# Mutating an antibody Fv against a DUF4214 domain-containing protein

The target is a DUF4214 domain-containing protein from *Acidisoma silvae*.

Target sequence: MNFNAAQKLVGALYGNILHRDADQDGFNYNVHGLTNNLVSVKEIMYEFFTSEEFFKKFVVNQTPNELSRNLLACFFGASDVVSADLLRVRDNMIKAGLPGVVTALMEDPRFFDRHGSHGVPRYEEKVQILIGA

Starting Fv, numbered sequentially along each chain: VH: QVQLVQSGAEMKKPGSSVKVSCKASGGTLTGYYIDWVRQAPGQGLEWMGGIFVGLEIEKYAEKFQGRLTITADRATNTAYMELSSLRFEDTAIYYCARHEHLAAYRYPLVYWGQGTLVTVSS VL: DIVMTQSPLSLPVTPGEPASISCRSNQSLVDNNGFTFLNWYLQRPGQSPQVLIYFASKREPGVPDRFSGSGSGTDFTLKISRVEAEDVGVYYCMQHYQLPLTFGPGTKVDIK

The two are predicted to dock like this:
């Protein structure tokens, strides 16, 4: 990945997932990792969604149903979510927790279709989803 | 606060295999690289490979490719390395280490296990 | 692979005096945004390594300010402004610029 693309992507990881500006050390490390193929975009994104910071900011203050809706909307877009998705996320949360949910969402073809190889989903709270659409 | 506790010392014969465990407490291995670094007696540190726990992405130094297998069990918060076809020069202390999480930065190997001595002798 | 070298390999010191350890890489560790991907570790006798310095010059939280790192491109220095008895051990530099991660051979610091 070229340097300018890596900078934009890392900025988006902090902004879209953690809702803050990157610190100098974190920005530096992740840009270098992407430009030198030490890590993939998928690995960094997974780490951001499963981080202690994400957990403390967004998971602790959400009900399981709220979190599931917010993650599904984040990864697939609110209009592309169906009722079966909520059941699968709940089942994954029980079996494997947040890491299992994030893994499953990132492996779903809708994730790539929406975000491509380098798009960073924006996590939002209090998202409305049309069930059964 | 993260602590990495490794399995006990091993005495092995040439041609056998060894499996070393690394169990984390006070924090998760999931979402991090767990690296394995060894130190032969009187020698320096040598990176062997690592695993990204959660997606199970493995990376190996070329010298160990084919003999080293790194795995993780998320349910028990434990990483493993298995080194096969042991030689006398594989006598070393084997360390597991975890980086910081990505939001702060992964670069330093901040948390280290206590080390596991593996002695290869006939 | 990036080859790391250190000098001296053995450094006898007197408590209260400064110490200096050199590290060299066979290629630049500086990335396109100007940051240097070099760590310093201390391994005290019978213990696991501990990180002292990252990005060539930044101290890990809890590391005393008598430790400082500096360097450019391929040449790096760790300084201890006033050596204390607890500073005895082997000091390793390590590059995280690319895989495989590689360490220097170590500098053993001992009290005279």
């Amino acid at each position: 990945m070229n340097f300018n693309a890596a900078q934009k992507l890392v900025g988006a990881l902090y902004g879209n997932i953690l809702h803050r500006d990157a610190d100098q050390d974190g920005f530096n490390y992740n840009v270098h990792g992407l430009t030198n193929n030490l890590v993939s975009v998928k690995e960094i994104m997974y780490e951001f969604f499963t981080s202690e910071e994400f957990f403390k900011k967004f998971v602790v203050n959400q009900t399981p149903n709220e979190l599931s809706r917010n993650l599904l909307a984040c990864f697939f877009g609110a209009s592309d979510v169906v009722s079966a998705d909520l059941l699968r996320v709940r089942d994954n949360m029980i079996k494997a927790g947040l890491p299992g949910v994030v893994t499953a969402l990132m492996e779903d073809p809708r994730f790539f279709d929406r975000h491509g190889s380098h798009g960073v989903p924006r996590y939002e709270e209090k998202v409305q989803i049309l069930i059964g659409a | 606060q993260v602590q990495l506790v490794q399995s006990g010392a091993e005495m092995k014969k040439p041609g056998s295999s060894v499996k070393v465990s690394c169990k984390a407490s006070g924090g998760t291995l999931t979402g991090y690289y767990i690296d394995w670094v060894r130190q032969a007696p009187g020698q320096g540190l040598e990176w062997m490979g690592g695993i990204f726990v959660g997606l199970e992405i493995e990376k190996y130094a070329e010298k160990f490719q084919g003999r080293l297998t790194i795995t993780a069990d998320r349910a028990t918060n434990t990483a493993y390395m298995e080194l096969s076809s042991l030689r006398f020069e594989d006598t070393a202390i084997y360390y597991c280490a975890r980086h910081e999480h990505l939001a702060a930065y992964r670069y330093p190997l901040v948390y280290w296990g206590q080390g596991t001595l593996v002695t290869v002798s006939s | 692979d990036i080859v790391m070298t250190q000098s001296p390999l053995s450094l006898p010191v007197t408590p209260g005096e400064p110490a200096s350890i050199s590290c060299r890489s066979n290629q630049s560790l500086v990335d396109n945004n100007g940051f240097t991907f070099l760590n310093w570790y201390l391994q005290r006798p019978g213990q696991s390594p501990q990180v002292l310095i990252y990005f060539a010059s930044k101290r890990e939280p809890g590391v005393p300010d008598r430790f400082s790192g500096s360097g450019s491109g391929t040449d790096f220095t760790l300084k201890i402004s006033r050596v204390e008895a607890e500073d005895v051990g082997v000091y390793y530099c390590m590059q995280h610029y690319q895989l495989p991660l590689t360490f220097g051979p170590g500098t053993k610091v001992d009290i005279k």

All structures and binding effects described here were computed, and none was measured.

## Step 1: VH H101R, VH A103Y and VL K58R

In CDR-H3, VH His101 rested against target Ser51, while VH Ala103 only grazed target Tyr14, Leu18, Arg20, Phe48 and Glu53. VL Lys58, in CDR-L2, formed a salt bridge with target Asp25.

Predicted affinity rose with the three mutations, and all were carried forward. VH Arg101 lay against target Glu47, which VH Tyr103 just brushed. VL Arg58 held no stable contact, and VL Phe55 lost touch with target Asp25. A positive side chain beside a glutamate is a plausible source of the gain, but no mutation was tested alone.

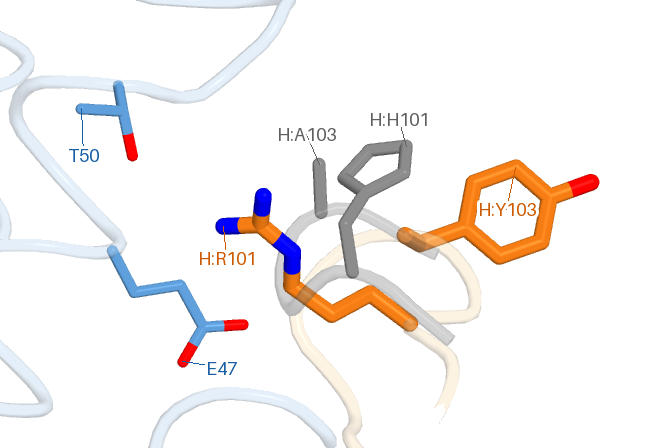
VH A103Y and H101R near target Glu47 and Thr50, with the old binder laid onto the new pose, old side chains in gray, new ones in orange and target residues in blue. Throughout, dashed lines are the polar contacts of just the one model drawn; the discussion ignores those that don't recur across predictions.

## Step 2: VH Y33F and VH L55T

VH Tyr33, in CDR-H1, touched and hydrogen-bonded to target Glu43. VH Leu55, in CDR-H2, sat against Lys42, Glu43 and Tyr46 on the same target helix.

Predicted affinity fell sharply, and the pair was dropped. The variant could not be placed reliably, so its contacts are unknown. Phenylalanine lacks the hydroxyl for that hydrogen bond, and threonine is shorter and more polar than leucine; either could have been responsible.

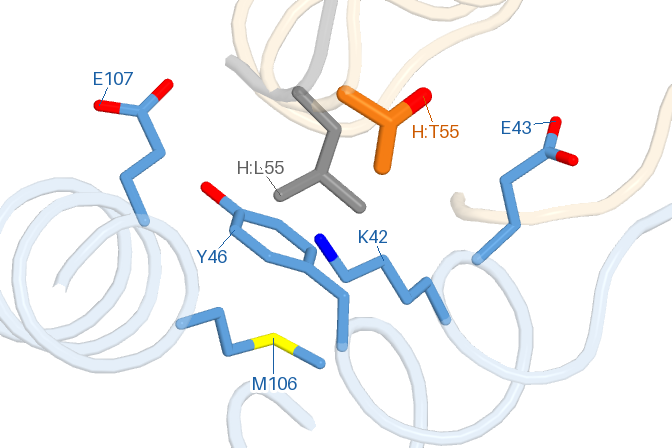
VH L55T laid onto the earlier design's pose, with target Lys42, Glu43, Tyr46, Met106 and Glu107.

## Step 3: VH F52L

The ring of VH Phe52, in CDR-H2, leaned on target Glu43 and Tyr46.

With leucine there, predicted affinity fell, so phenylalanine stayed. VH Leu52 reached the same two residues, while VH Leu55 traded target Glu43 for Thr103. A flat, nonpolar ring probably covers this stretch of helix better than a smaller, branched side chain.

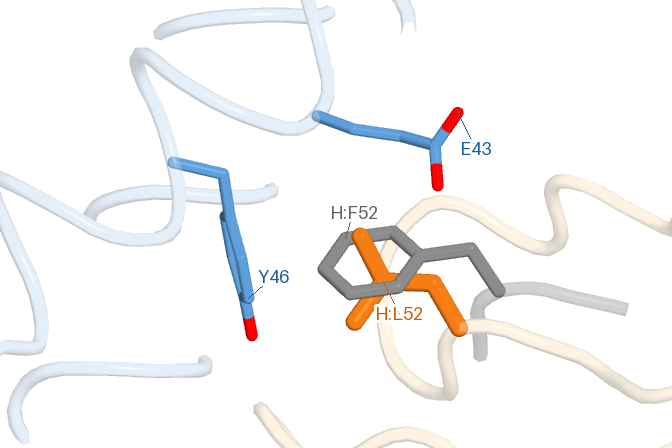
VH F52L beside target Glu43 and Tyr46.

## Step 4: VH F52H, VH A104E and VL L99R

VH Phe52 again started against target Glu43 and Tyr46. VH Ala104, in CDR-H3, made slight contact with target Tyr29, Asn30 and Glu47, and VL Leu99, in CDR-L3, met Leu38 in a target loop.

The combination lowered predicted affinity and was set aside. VH His52 kept both partners, VH Glu104 only skimmed target Tyr29, and VH Leu55 gained target Thr103. VL Arg99 still touched target Leu38 and hydrogen-bonded to the backbone of both it and Asn37. Those bonds may have been outweighed by the more polar ring or by an acid near target Glu47, though the effects cannot be separated.

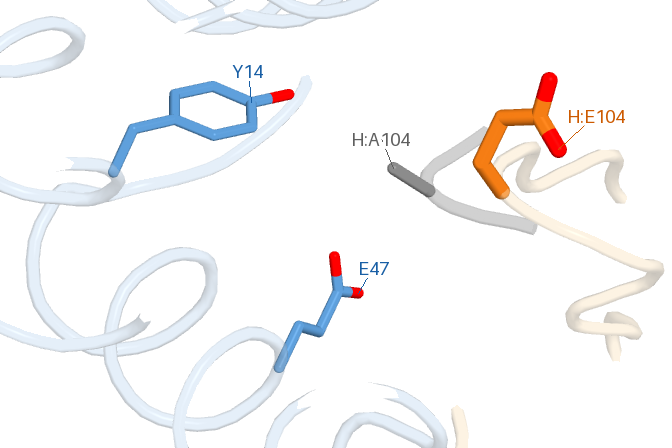
VH A104E with target Tyr14 and Glu47.

## Step 5: VH T30G and VL Y97F

VH Thr30, in CDR-H1, lightly touched target Tyr46 and Pro99. VL Tyr97, in CDR-L3, lay against target His32 and hydrogen-bonded to it through the backbone.

Predicted affinity was essentially unchanged, and the best design so far stood. VH Gly30 still grazed target Tyr46, and VL Phe97 kept both interactions with target His32. That fits a minor role for the threonine side chain and a hydrogen bond that needs no tyrosine hydroxyl.

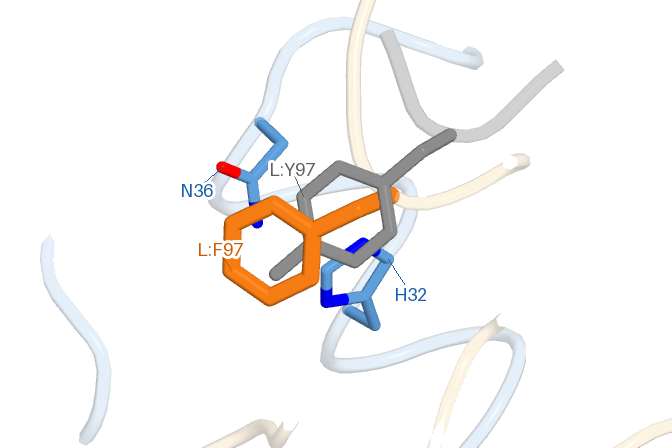
VL Y97F with target His32 and Asn36.

## Step 6: VH L55E

This step changed only VH Leu55, the neighbor of target Lys42, Glu43 and Tyr46.

A steep fall in predicted affinity ruled the mutation out, and no trustworthy pose emerged. Glutamate might in principle pair with target Lys42, but it would also sit near target Glu43. The likelier reading is that this site needs leucine's nonpolar bulk against the tyrosine ring and the carbon stems of the charged residues.

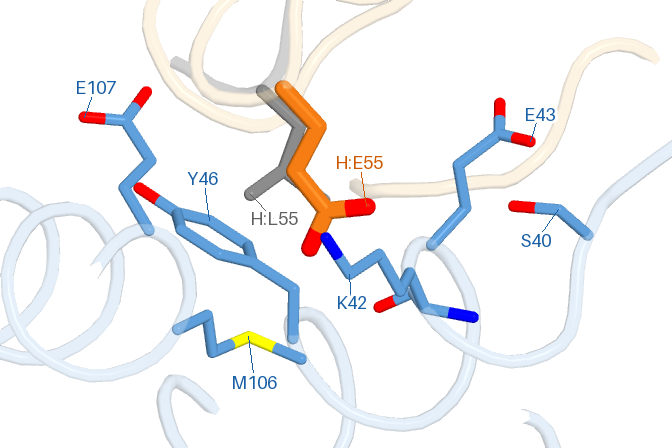
VH L55E laid onto the earlier design's pose, with target Ser40, Lys42, Glu43, Tyr46, Met106 and Glu107.

## Step 7: VL D31S

VL Asp31, in CDR-L1, sat against His32 on a target helix.

Serine raised predicted affinity and joined the best design so far. It touched the same histidine, so the contacts do not explain the gain. Possibly a small neutral residue costs less to shield from water than a carboxylate with no salt bridge.

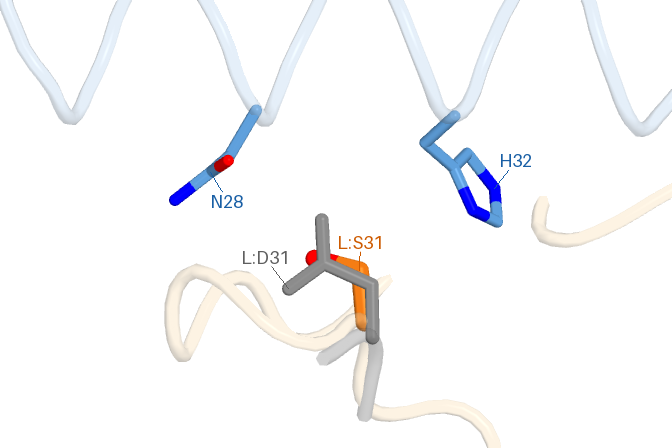
VL D31S with target Asn28 and His32.

## Step 8: VH F52Y and VL L99I

VH Phe52 covered target Glu43 and Tyr46, and VL Leu99 contacted target Leu38.

Although both mutations were conservative, predicted affinity fell and neither was kept. Both new residues retained their partners, leaving no clear cause. An added hydroxyl or a shifted branch point may have disturbed a close fit.

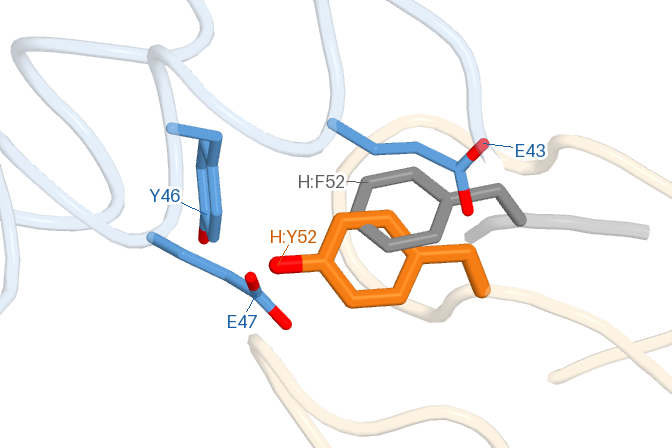
VH F52Y with target Glu43, Tyr46 and Glu47.

## Step 9: VH I57F and VL L99I

VH Ile57, in CDR-H2, rested on target Glu43, while VL Leu99 again began against target Leu38.

This pair was discarded after a large fall in predicted affinity. VH Phe57 reached target Lys42 as well as Glu43, but VL Ile99 only brushed target Asn37 and Leu38. The bulkier ring may have pushed the binder away from that loop. However, VL L99I also featured in the fall at step 8, so the ring cannot take all the blame with any certainty.

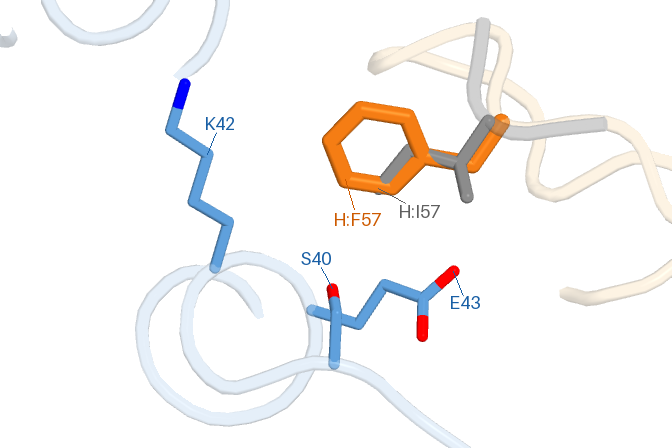
VH I57F with target Ser40, Lys42 and Glu43.

## Step 10: VL N33L and VL F35L

In CDR-L1, VL Asn33 touched target Asn28, and VL Phe35 lay over target Asp25 and Tyr29.

Predicted affinity rose, and both leucines were carried forward. VL Leu33 nestled among target Phe3, Phe27, Asn28 and Val31, with a backbone hydrogen bond to Asn28. VL Leu35 met target Asn28 and Tyr29, and VH Ala104 gained a backbone hydrogen bond to target Asn30. Covering the hydrophobic patch of two phenylalanines and a valine is a likely benefit, although neither mutation was isolated.

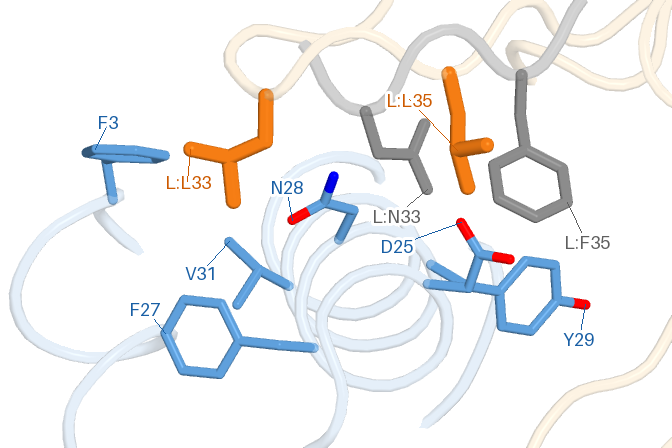
VL N33L and F35L with target Phe3, Asp25, Phe27, Asn28, Tyr29 and Val31.

## Step 11: VH L55D

In the best design so far, VH Leu55 contacted target Met106 in addition to Lys42, Glu43 and Tyr46.

Aspartate sent predicted affinity far down and was rejected. It kept only a glancing contact with target Lys42, and VH Gly54 lost its backbone hydrogen bond to target Thr103. A short, charged side chain apparently cannot fill the nonpolar space that leucine occupied, consistent with step 6.

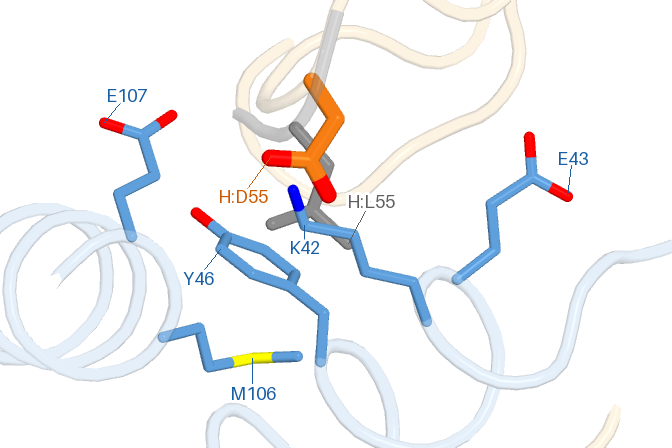
VH L55D with target Lys42, Glu43, Tyr46, Met106 and Glu107.

## Step 12: VH G31A and VL Y97F

VH Gly31, in CDR-H1, was in marginal contact with target Tyr46 and Glu47. VL Tyr97 still had its contact and backbone hydrogen bond with target His32.

Predicted affinity held about level, and the pair was not adopted. VH Ala31 settled against target Tyr46, and VL Phe97 again preserved both interactions. VH Arg106 lost a backbone hydrogen bond to target Tyr29, so small gains and losses may have canceled.

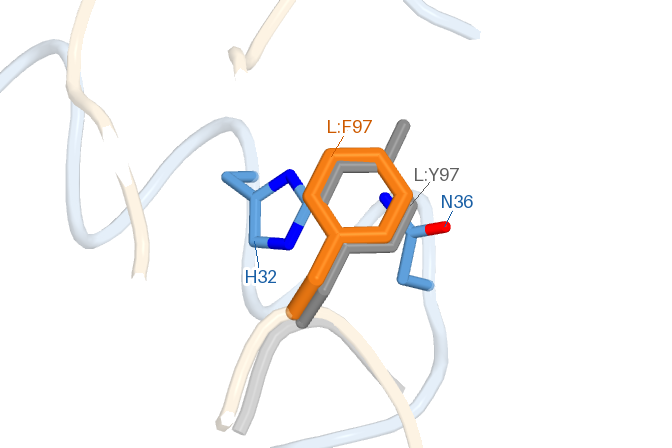
VL Y97F beside target His32 and Asn36.

## Step 13: VH G31L, VH L55R and VL F55Y

VH Gly31 skimmed target Tyr46 and Glu47, and VH Leu55 sat among target Lys42, Glu43, Tyr46 and Met106. VL Phe55, in CDR-L2, leaned on target Tyr29.

Together the mutations caused a large fall in predicted affinity, and none was retained. VH Leu31 reached target Thr50, while VL Tyr55 hardly met target Tyr29. VH Arg55 touched target Tyr46 and formed a salt bridge with Glu107, but brought its positive charge close to Lys42. VH Thr30, Gly54 and Ala104 lost their interactions with target Tyr46, Thr103 and Tyr14, respectively. Losing leucine at VH 55 is a reasonable suspect given the earlier steps, though the other mutations may have contributed.

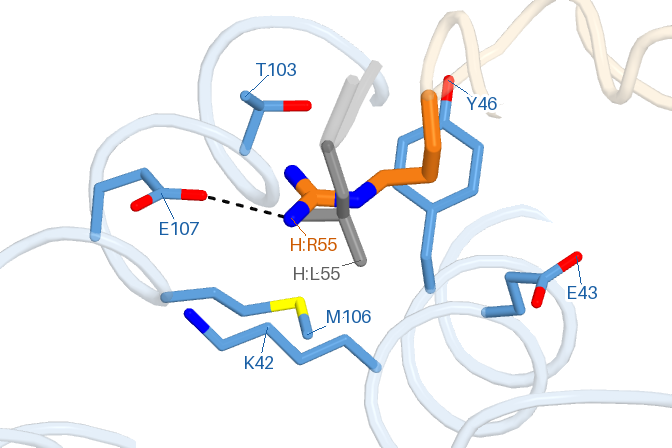
VH L55R with target Lys42, Glu43, Tyr46, Thr103, Met106 and Glu107.

## Step 14: VH A104S

VH Ala104 was tucked against target Tyr14 and Phe48, with its backbone hydrogen-bonded to target Asn30.

Serine left predicted affinity much the same, so alanine remained. VH Ser104 kept target Tyr14 and the bond to Asn30, and added a hydrogen bond to Asp23. It no longer rested on target Phe48, and VH Arg106 lost its backbone bond to target Tyr29. The new polar contact seems to have roughly offset those losses.

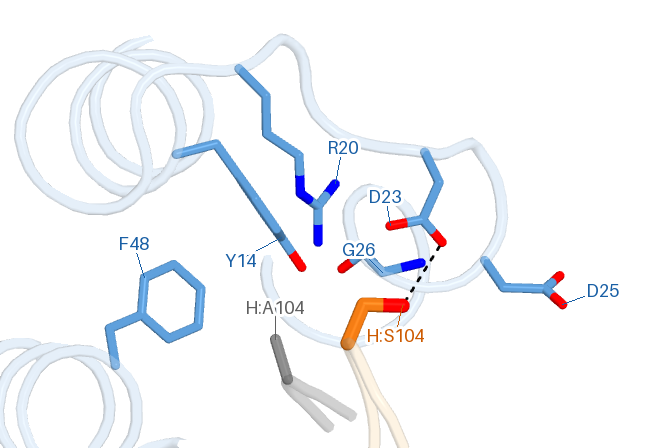
VH A104S with target Tyr14, Arg20, Asp23, Asp25, Gly26 and Phe48.

## The final design

The best design was the one from step 10, carrying VH H101R and A103Y with VL D31S, N33L, F35L and K58R. Its predicted affinity was far above that of the starting Fv, and its interface was modelled with confidence.

Final Fv: VH: QVQLVQSGAEMKKPGSSVKVSCKASGGTLTGYYIDWVRQAPGQGLEWMGGIFVGLEIEKYAEKFQGRLTITADRATNTAYMELSSLRFEDTAIYYCARHERLYAYRYPLVYWGQGTLVTVSS VL: DIVMTQSPLSLPVTPGEPASISCRSNQSLVSNLGLTFLNWYLQRPGQSPQVLIYFASRREPGVPDRFSGSGSGTDFTLKISRVEAEDVGVYYCMQHYQLPLTFGPGTKVDIK

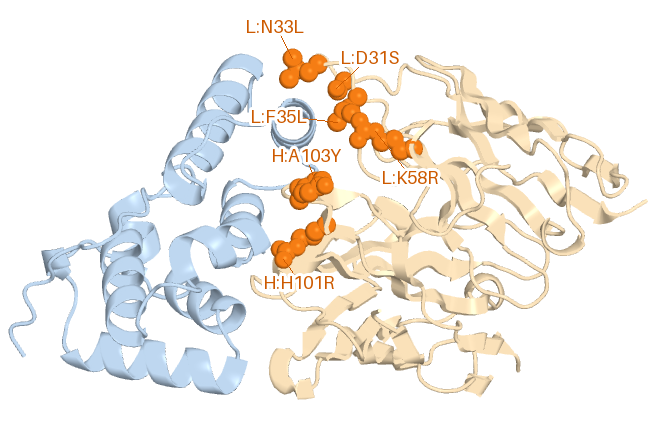
The whole final complex, with the target in pale blue, the binder in pale orange and side chains that differ from the start as orange spheres.

## What the target wants from a binder

The predictions favored nonpolar cover for the target helix bearing Lys42, Glu43 and Tyr46, supplied by VH Phe52, Leu55 and Ile57, with VH Tyr33 hydrogen-bonding to Glu43. VH 55 had the strongest case: every variant that replaced its leucine fell heavily in predicted affinity, and both acids did so alone. Every variant that replaced VH Phe52 also fared worse.

Along the target helix from Asp25 to His32, the predictions favored a small neutral residue at VL 31 and leucines at VL 33 and 35, the first reaching the hydrophobic patch around target Phe27. Target Tyr29 was surrounded by VH Tyr105 and Arg106 and VL Leu35, Phe37 and Phe55. In the final model, VH Arg106 formed a salt bridge with target Glu47, with VH Arg101 alongside, and VL Arg58 formed one with target Asp25, though none of these was tested alone.

Alanine or serine suited VH 104, and either tyrosine or phenylalanine appeared acceptable at VL 97. The predictions argued against charge at VH 55 and, less firmly because the mutations came in groups, against a ring at VH 57 or replacing VL Leu99 opposite target Leu38.